# Reading a minibinder interface on a cytochrome b5 domain

The surface this binder covers has two parts: one face of the target's N-terminal helix, and a patch rich in aromatic residues from helices and loops later in the chain. The target is a cytochrome b5 domain-containing protein from a Myxococcales bacterium, and the binder is a three-helix miniprotein of 69 residues.

Target sequence: MGLLDKIVQNTKFVAKAVRAATRERVQPAPREPLPKGEARDYTADELRGYDGSDKTRPVLLAIEGRVFDVTHGRSFYGKGGPYEMFAGRECAVALAKMSFDEADVHGDTSVLDDFERGKLNDWLETFEGKYVELGKLVS

Starting binder: MSVAEQVIDEMRKDFLKVVQGKMSIREYKEKWEKRIEELKEEGKISEKEAKMLKEVLHNNLQAVMMPMI

In silico complex, binder last:
């Protein structure tokens, strides 16, 4: 089997494995109201206070200066979650690069190539459909 | 079986651990970025093969991350 055939087979394998894993996952709706972020603009300092460390507060993040309430995604963005480093922060570049490096948790998208820009746009579309946008990140 | 093909087989085994929650996405990414670069520097895979393997890794990461965001 050649390398290209192996790559194609791998693509089919991972798609199937993810579909099976996500099909089996069921998350019950919360029984209690979740804390909600206020619809307003936020400073970077304010945003850091919504990093998921306080369970009585919403979890917020920013993507290209757009602030999203990701409290419904606390399993991902809260402490112990796979994306905890994004909570309370501007994370456009980290999302675009699929990066977990602290140095990439920022919003200077001038560092992105066309492929990474396309990935960022795909992530933004998902956030727009899934989470409430509260306002802009200011200063 | 080439070294590059063997890498794909090993990445698939680890990918199952990731979807099962036994290995984090971060661990998976870091392990295989490092391993691919080491193999290239050791001359065991070509620069072209290393690029192809990095693309496989990025596609695998996207496949698991997209439904979890």
């Amino acid at each position: 089997m050649g390398l290209l055939d192996k790559i194609v087979q791998n693509t089919k394998f991972v798609a199937k494995a993810v579909r099976a894993a996500t099909r089996e996952r069921v998350q019950p709706a919360p029984r209690e109201p979740l804390p909600k972020g206020e619809a307003r603009d936020y400073t970077a300092d304010e945003l850091r206070g919504y990093d998921g460390s306080d369970k009585t507060r919403p979890v917020l993040l920013a993507i290209e200066g757009r602030v999203f309430d990701v409290t419904h995604g606390r399993s991902f963005y809260g402490k112990g979650g796979p994306y905890e480093m994004f909570a309370g922060r501007e994370c456009a570049v980290a999302l675009a690069k699929m990066s977990f490096d602290e140095a990439d948790v920022h919003g200077d998208t001038s560092v992105l190539d066309d492929f990474e820009r396309g990935k960022l746009n795909d992530w933004l579309e998902t956030f727009e459909g899934k989470y409430v946008e509260l306002g802009k990140l200011v200063s | 079986m080439s070294v590059a093909e063997q890498v794909i087989d090993e990445m698939r085994k680890d990918f199952l651990k990731v979807v099962q929650g036994k290995m984090s996405i971060r661990e998976y990414k870091e392990k295989w970025e490092k391993r691919i670069e080491e193999l290239k520097e050791e001359g065991k895979i070509s620069e072209k093969e290393a690029k192809m393997l990095k693309e496989v890794l990025h596609n695998n990461l996207q496949a698991v991350m997209m439904p979890m965001i």

Every structure here, and every gain, loss or tie, is computed rather than measured. Each candidate is made from the best design so far, called the current lead, and is compared with it.

## 1. Binder position 12

What does Arg12→Met do in the binder's first helix?

It outperforms the starting design in silico. Arginine lies against the target's Phe13 but brings its positive charge close to that of Lys6. Methionine keeps the Phe13 contact and adds the target's Gln9 and Asn10. Trading charge repulsion for a flexible, nonpolar chain probably helps, although contacts also shift elsewhere. This candidate becomes the current lead.

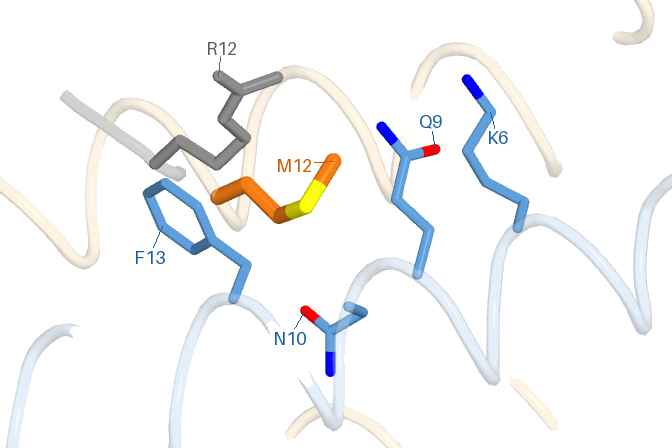
Arg12→Met near target Lys6, Gln9, Asn10 and Phe13, with the old side chain gray, the new one orange and the target's residues blue. These views use one predicted model apiece and draw its polar contacts as dashes; the text follows the consensus of the predictions, so the two can differ.

## 2. Binder position 5

How does Glu5→Ile, near the start of the first helix, fare?

The candidate ties with the current lead in silico and is not kept. Glutamate touches the target's Gly2, Leu3 and Lys6 and hydrogen-bonds to the Leu3 backbone. Isoleucine cannot make that bond but touches the same residues, suggesting that the bond is dispensable if the packing remains.

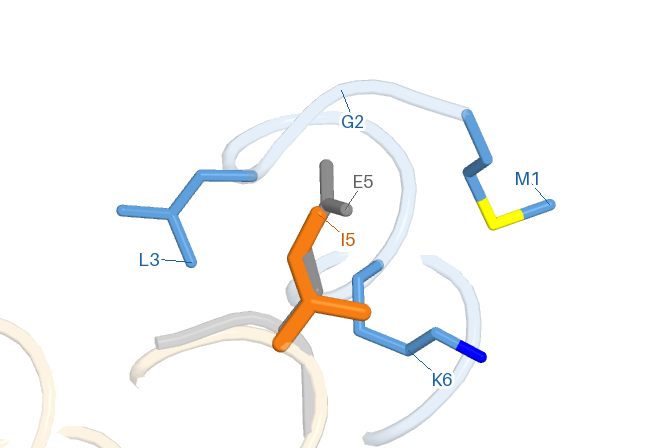
Glu5→Ile beside target Gly2, Leu3 and Lys6.

## 3. Binder position 5

What happens with Glu5→Asp?

In silico, it underperforms and is dropped. Aspartate keeps the negative charge but is one carbon shorter. It still touches the target's Lys6 while losing Gly2, Leu3 and the backbone hydrogen bond. Taken with the isoleucine result, this suggests that covering the start of the target's helix matters more than charge.

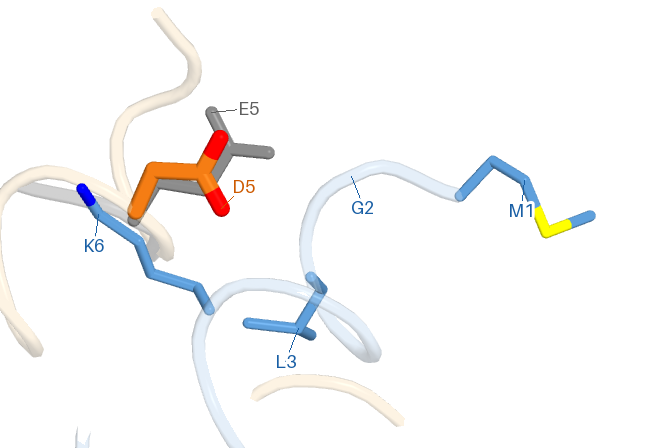
Glu5→Asp beside target Gly2, Leu3 and Lys6.

## 4. Binder position 59

What follows from Asn59→Ile in the third helix?

This mutation underperforms the current lead in silico. Asparagine rests against the target's Phe115 and hydrogen-bonds to Lys119, whereas isoleucine only grazes Thr11. Nearby, the binder's Glu55 loses target Phe115, and its Gln62 loses packing and a backbone hydrogen bond with Lys119. The small amide seems to support a local network, and it stays.

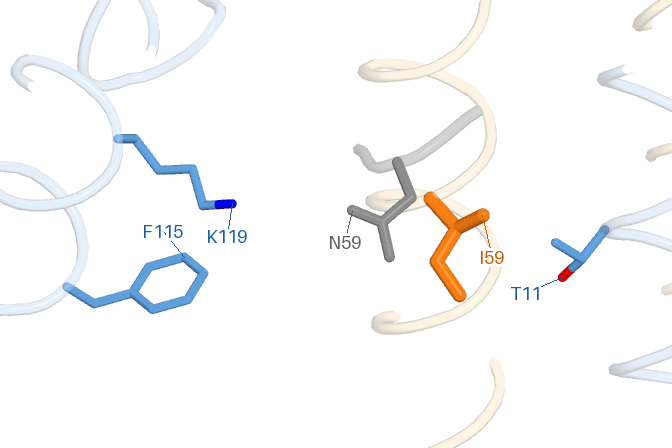
Asn59→Ile with target Thr11, Phe115 and Lys119.

## 5. Binder positions 15 and 69

How does Phe15→Trp + Ile69→Leu compare?

The pair underperforms by a wide margin in silico. In the current lead, Phe15 covers the target's Val14, Ala17 and Val18, while the terminal Ile69 sits against target Tyr83, Trp123 and Phe127. The candidate has no reliably predicted binding arrangement. Tryptophan's bulk or leucine's different branching could be responsible, and neither is kept.

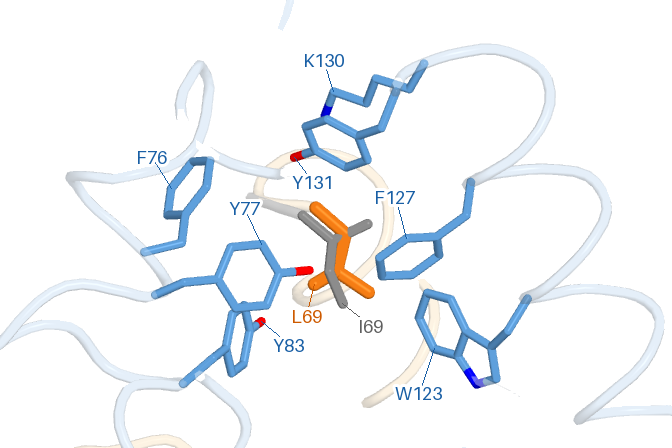
Ile69→Leu among target Tyr77, Tyr83, Trp123, Phe127 and Tyr131.

## 6. Binder position 4

What does Ala4→Glu do near the binder's N-terminus?

It outperforms the current lead in silico and takes its place. Both side chains touch the target's Leu3, and contact with target Ile7 passes from the binder's Ile8 to its Met52. These contacts do not explain the gain. Glutamate often stabilizes the start of a helix, which is one possible reason.

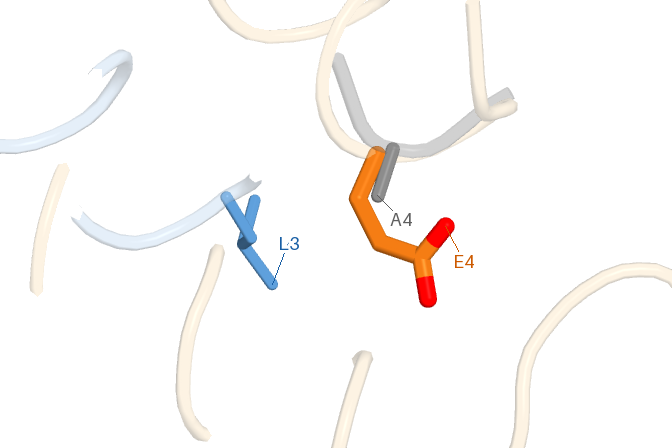
Ala4→Glu beside target Leu3.

## 7. Binder positions 59 and 62

What comes of Asn59→Gln + Gln62→Met in the third helix?

The candidate underperforms heavily in silico and is discarded. Gln59 gives up the target's Phe115 and the hydrogen bond to Lys119, merely brushing Thr11. Met62 still meets target Met98, Lys119 and Trp123, but lacks glutamine's hydrogen bonds to the Lys119 side chain and backbone. Losing these polar links is a plausible cause, though each mutation's share is unknown.

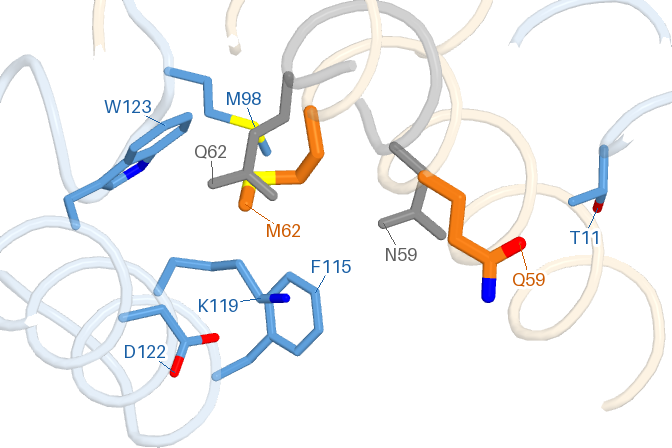
Asn59→Gln + Gln62→Met near target Thr11, Met98, Phe115, Lys119 and Trp123.

## 8. Binder position 52

How does Met52→Gln, also in the third helix, fare?

It performs about as well as the current lead in silico, so methionine stays. Methionine lies against the target's Leu3 and Ile7, while the more polar glutamine makes only faint contact with Leu3. This hydrophobic contact apparently contributes little.

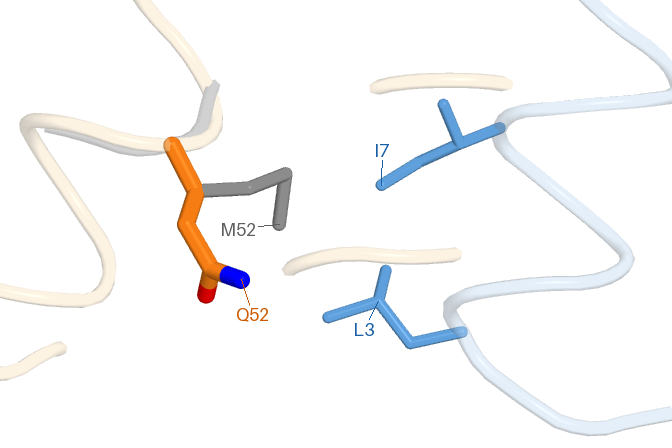
Met52→Gln near target Leu3 and Ile7.

## 9. Binder positions 5 and 26

What is the effect of Glu5→Asp + Arg26→Met?

In silico, the combination underperforms severely and is set aside. The current lead's Glu5 meets target Leu3 and Lys6, and its Arg26, in the second helix, lies against target Phe100. The candidate cannot be placed on the target with confidence. Asp5 was unfavorable alone in an earlier lead, but the part played by Met26 is unresolved.

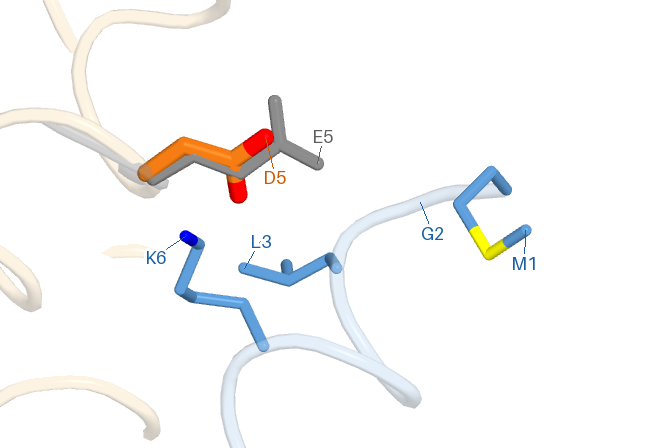
Glu5→Asp near target Gly2, Leu3 and Lys6, with the candidate laid onto the earlier design's pose.

## 10. Binder positions 15 and 55

Where does Phe15→Glu + Glu55→Ser land?

It underperforms sharply in silico, leaving the current lead in place. Glu15 keeps the target's Val14 but loses Ala17 and Val18, and the short Ser55 scarcely reaches target Phe115, which glutamate lay against. A charged group is a poor chemical match for valine and alanine, though either mutation could account for the drop.

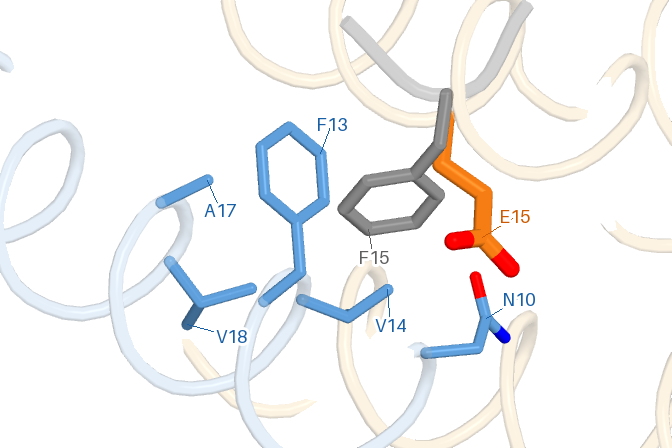
Phe15→Glu facing target Val14, Ala17 and Val18.

## 11. Binder positions 60 and 61

What happens with Asn60→Thr + Leu61→Gln, neighbors in the third helix?

Together they underperform greatly in silico and are dropped. Asn60 hydrogen-bonds to the target's Asn10 and touches Val14, while Leu61 contacts target Met98. With no dependable model of the new complex, the cause is uncertain. Threonine may fall short of Asn10, or glutamine may suit the nonpolar Met98 poorly.

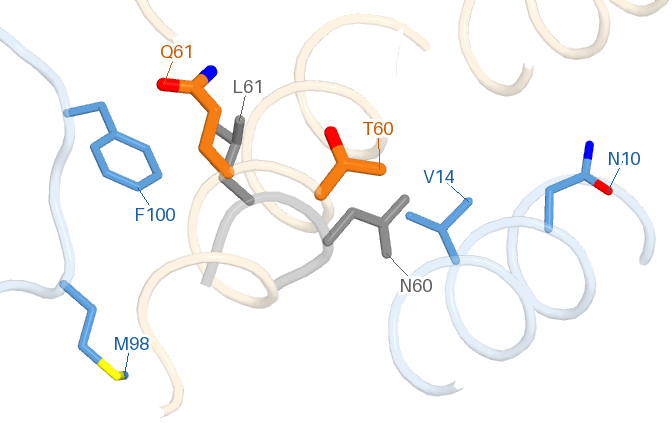
Asn60→Thr + Leu61→Gln near target Asn10, Val14 and Met98.

## 12. Binder positions 15 and 62

How does Phe15→Trp + Gln62→Glu perform?

This candidate underperforms by a large margin in silico, and its placement on the target is uncertain. Tryptophan enlarges the ring facing target Val14, Ala17 and Val18. Glutamate removes the hydrogen-bond donor from a side chain that bonds to target Lys119, and puts a negative charge near Asp122. Either could be costly, and neither is carried forward.

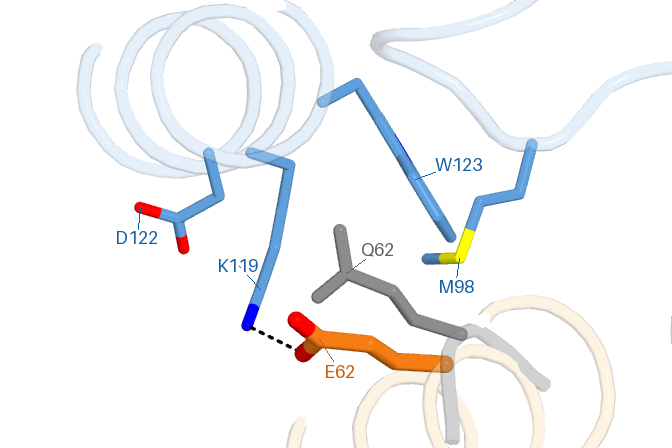
Gln62→Glu near target Met98, Lys119, Asp122 and Trp123.

## 13. Binder position 8

What does Ile8→Leu do in the first helix?

Leucine underperforms isoleucine in silico and is not adopted. Both touch the target's Lys6, but leucine trades Asn10 for Ile7, and the binder's Asp9 no longer packs against Lys6. Since the two side chains are isomers, shape is the likely explanation.

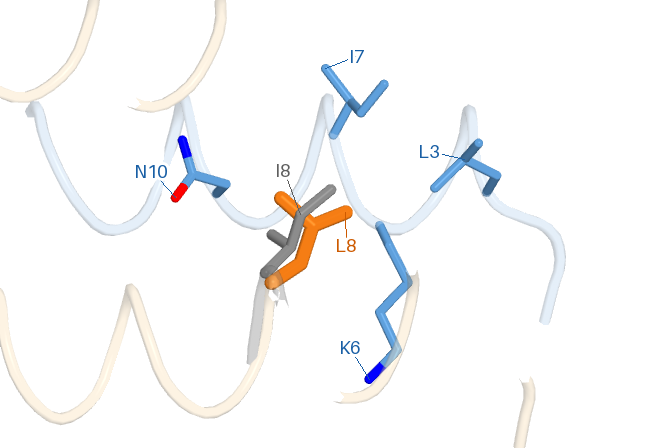
Ile8→Leu beside target Lys6, Ile7 and Asn10.

## 14. Binder position 61

What results from Leu61→Trp?

The mutation underperforms drastically in silico, so leucine stays. Leucine rests against the target's Met98, whereas the tryptophan candidate yields no trustworthy complex. Both residues are hydrophobic, so the large, rigid ring probably does not fit here.

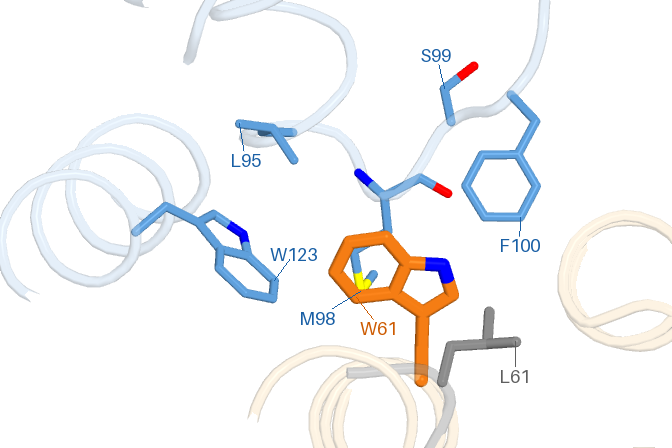
Leu61→Trp near target Leu95, Met98, Phe100 and Trp123.

## 15. Binder positions 15 and 29

How does Phe15→Glu + Lys29→Phe fare?

It underperforms substantially in silico and is discarded. The mutations replace the ring covering target Val14, Ala17 and Val18 and the second-helix lysine that touches target Met98. No convincing binding arrangement emerges. Glu15 again appears in a poor candidate, which is suggestive, but Phe29 may also contribute.

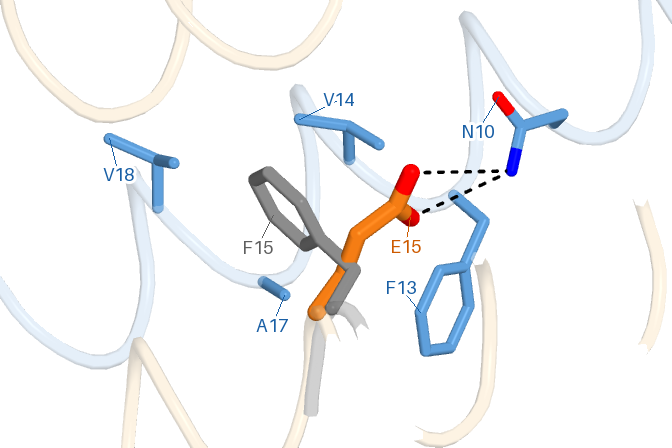
Phe15→Glu with target Val14, Ala17 and Val18.

## 16. Binder positions 68 and 69

What does Met68→Gln + Ile69→Met do at the binder's C-terminus?

The pair outperforms the current lead by a wide margin in silico and replaces it. Gln68 retains contact with the target's Phe76 and adds packing and a hydrogen bond with Tyr83. Met69 keeps target Tyr83, Trp123 and Phe127 and also reaches Tyr77, Phe86 and Leu95. Its backbone gains a hydrogen bond to target Lys130 alongside those to Tyr77 and Tyr131.

An unbranched, flexible side chain plausibly fills this aromatic pocket better, while the amide engages a tyrosine beside it. The credit belongs to the pair, since neither mutation is tested alone.

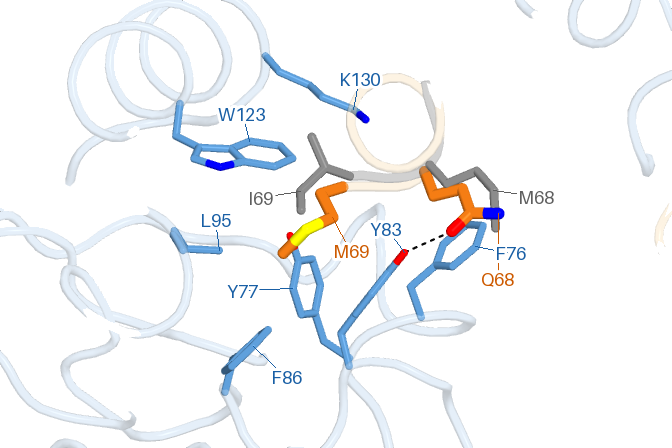
Met68→Gln + Ile69→Met among target Phe76, Tyr77, Tyr83, Phe86, Leu95 and Trp123.

## 17. Binder position 15

What is the effect of Phe15→Tyr?

The candidate is level with the current lead in silico, and phenylalanine is retained. Tyrosine covers the same target residues, Val14, Ala17 and Val18. The shared six-membered ring seems to do the work, with the hydroxyl making little difference.

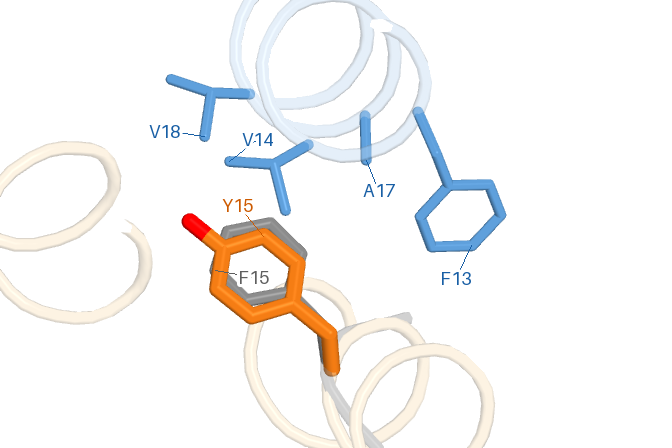
Phe15→Tyr against target Val14, Ala17 and Val18.

## What this target wants from a binder

The best design is candidate 16, which carries Ala4→Glu + Arg12→Met + Met68→Gln + Ile69→Met. It far outperforms the starting design in silico, and its interface is predicted with confidence.

Final binder: MSVEEQVIDEMMKDFLKVVQGKMSIREYKEKWEKRIEELKEEGKISEKEAKMLKEVLHNNLQAVMMPQM

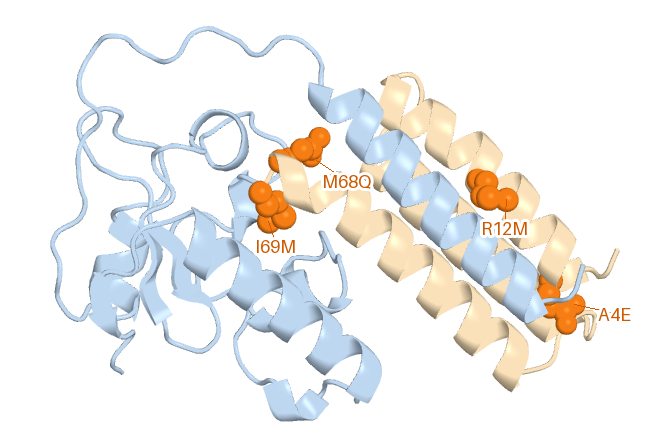
The final complex, with the target pale blue, the binder pale orange and the side chains that differ from the start as orange spheres.

Along the target's N-terminal helix, the predictions favor methionine over arginine at binder position 12, isoleucine over leucine at 8, and phenylalanine or tyrosine at 15. Position 5 accepts glutamate or isoleucine, both of which reach target Leu3. Glutamate is preferred to alanine at position 4 for unclear reasons, and position 52 tolerates glutamine.

In the binder's third helix, they favor keeping Asn59 and Gln62 as hydrogen-bond partners for target Lys119, and a modest hydrophobic residue such as Leu61 against target Met98. The largest predicted gain comes from Gln68 and Met69 together, a polar partner for target Tyr83 beside a flexible chain in the aromatic pocket.

The predictions argue against a positive charge at binder position 12, the short aspartate at 5, isoleucine at 59 and a bulky ring at 61. Tryptophan or glutamate at 15 and replacements for Asn60 or Gln62 also look risky, although that evidence comes only from paired mutations.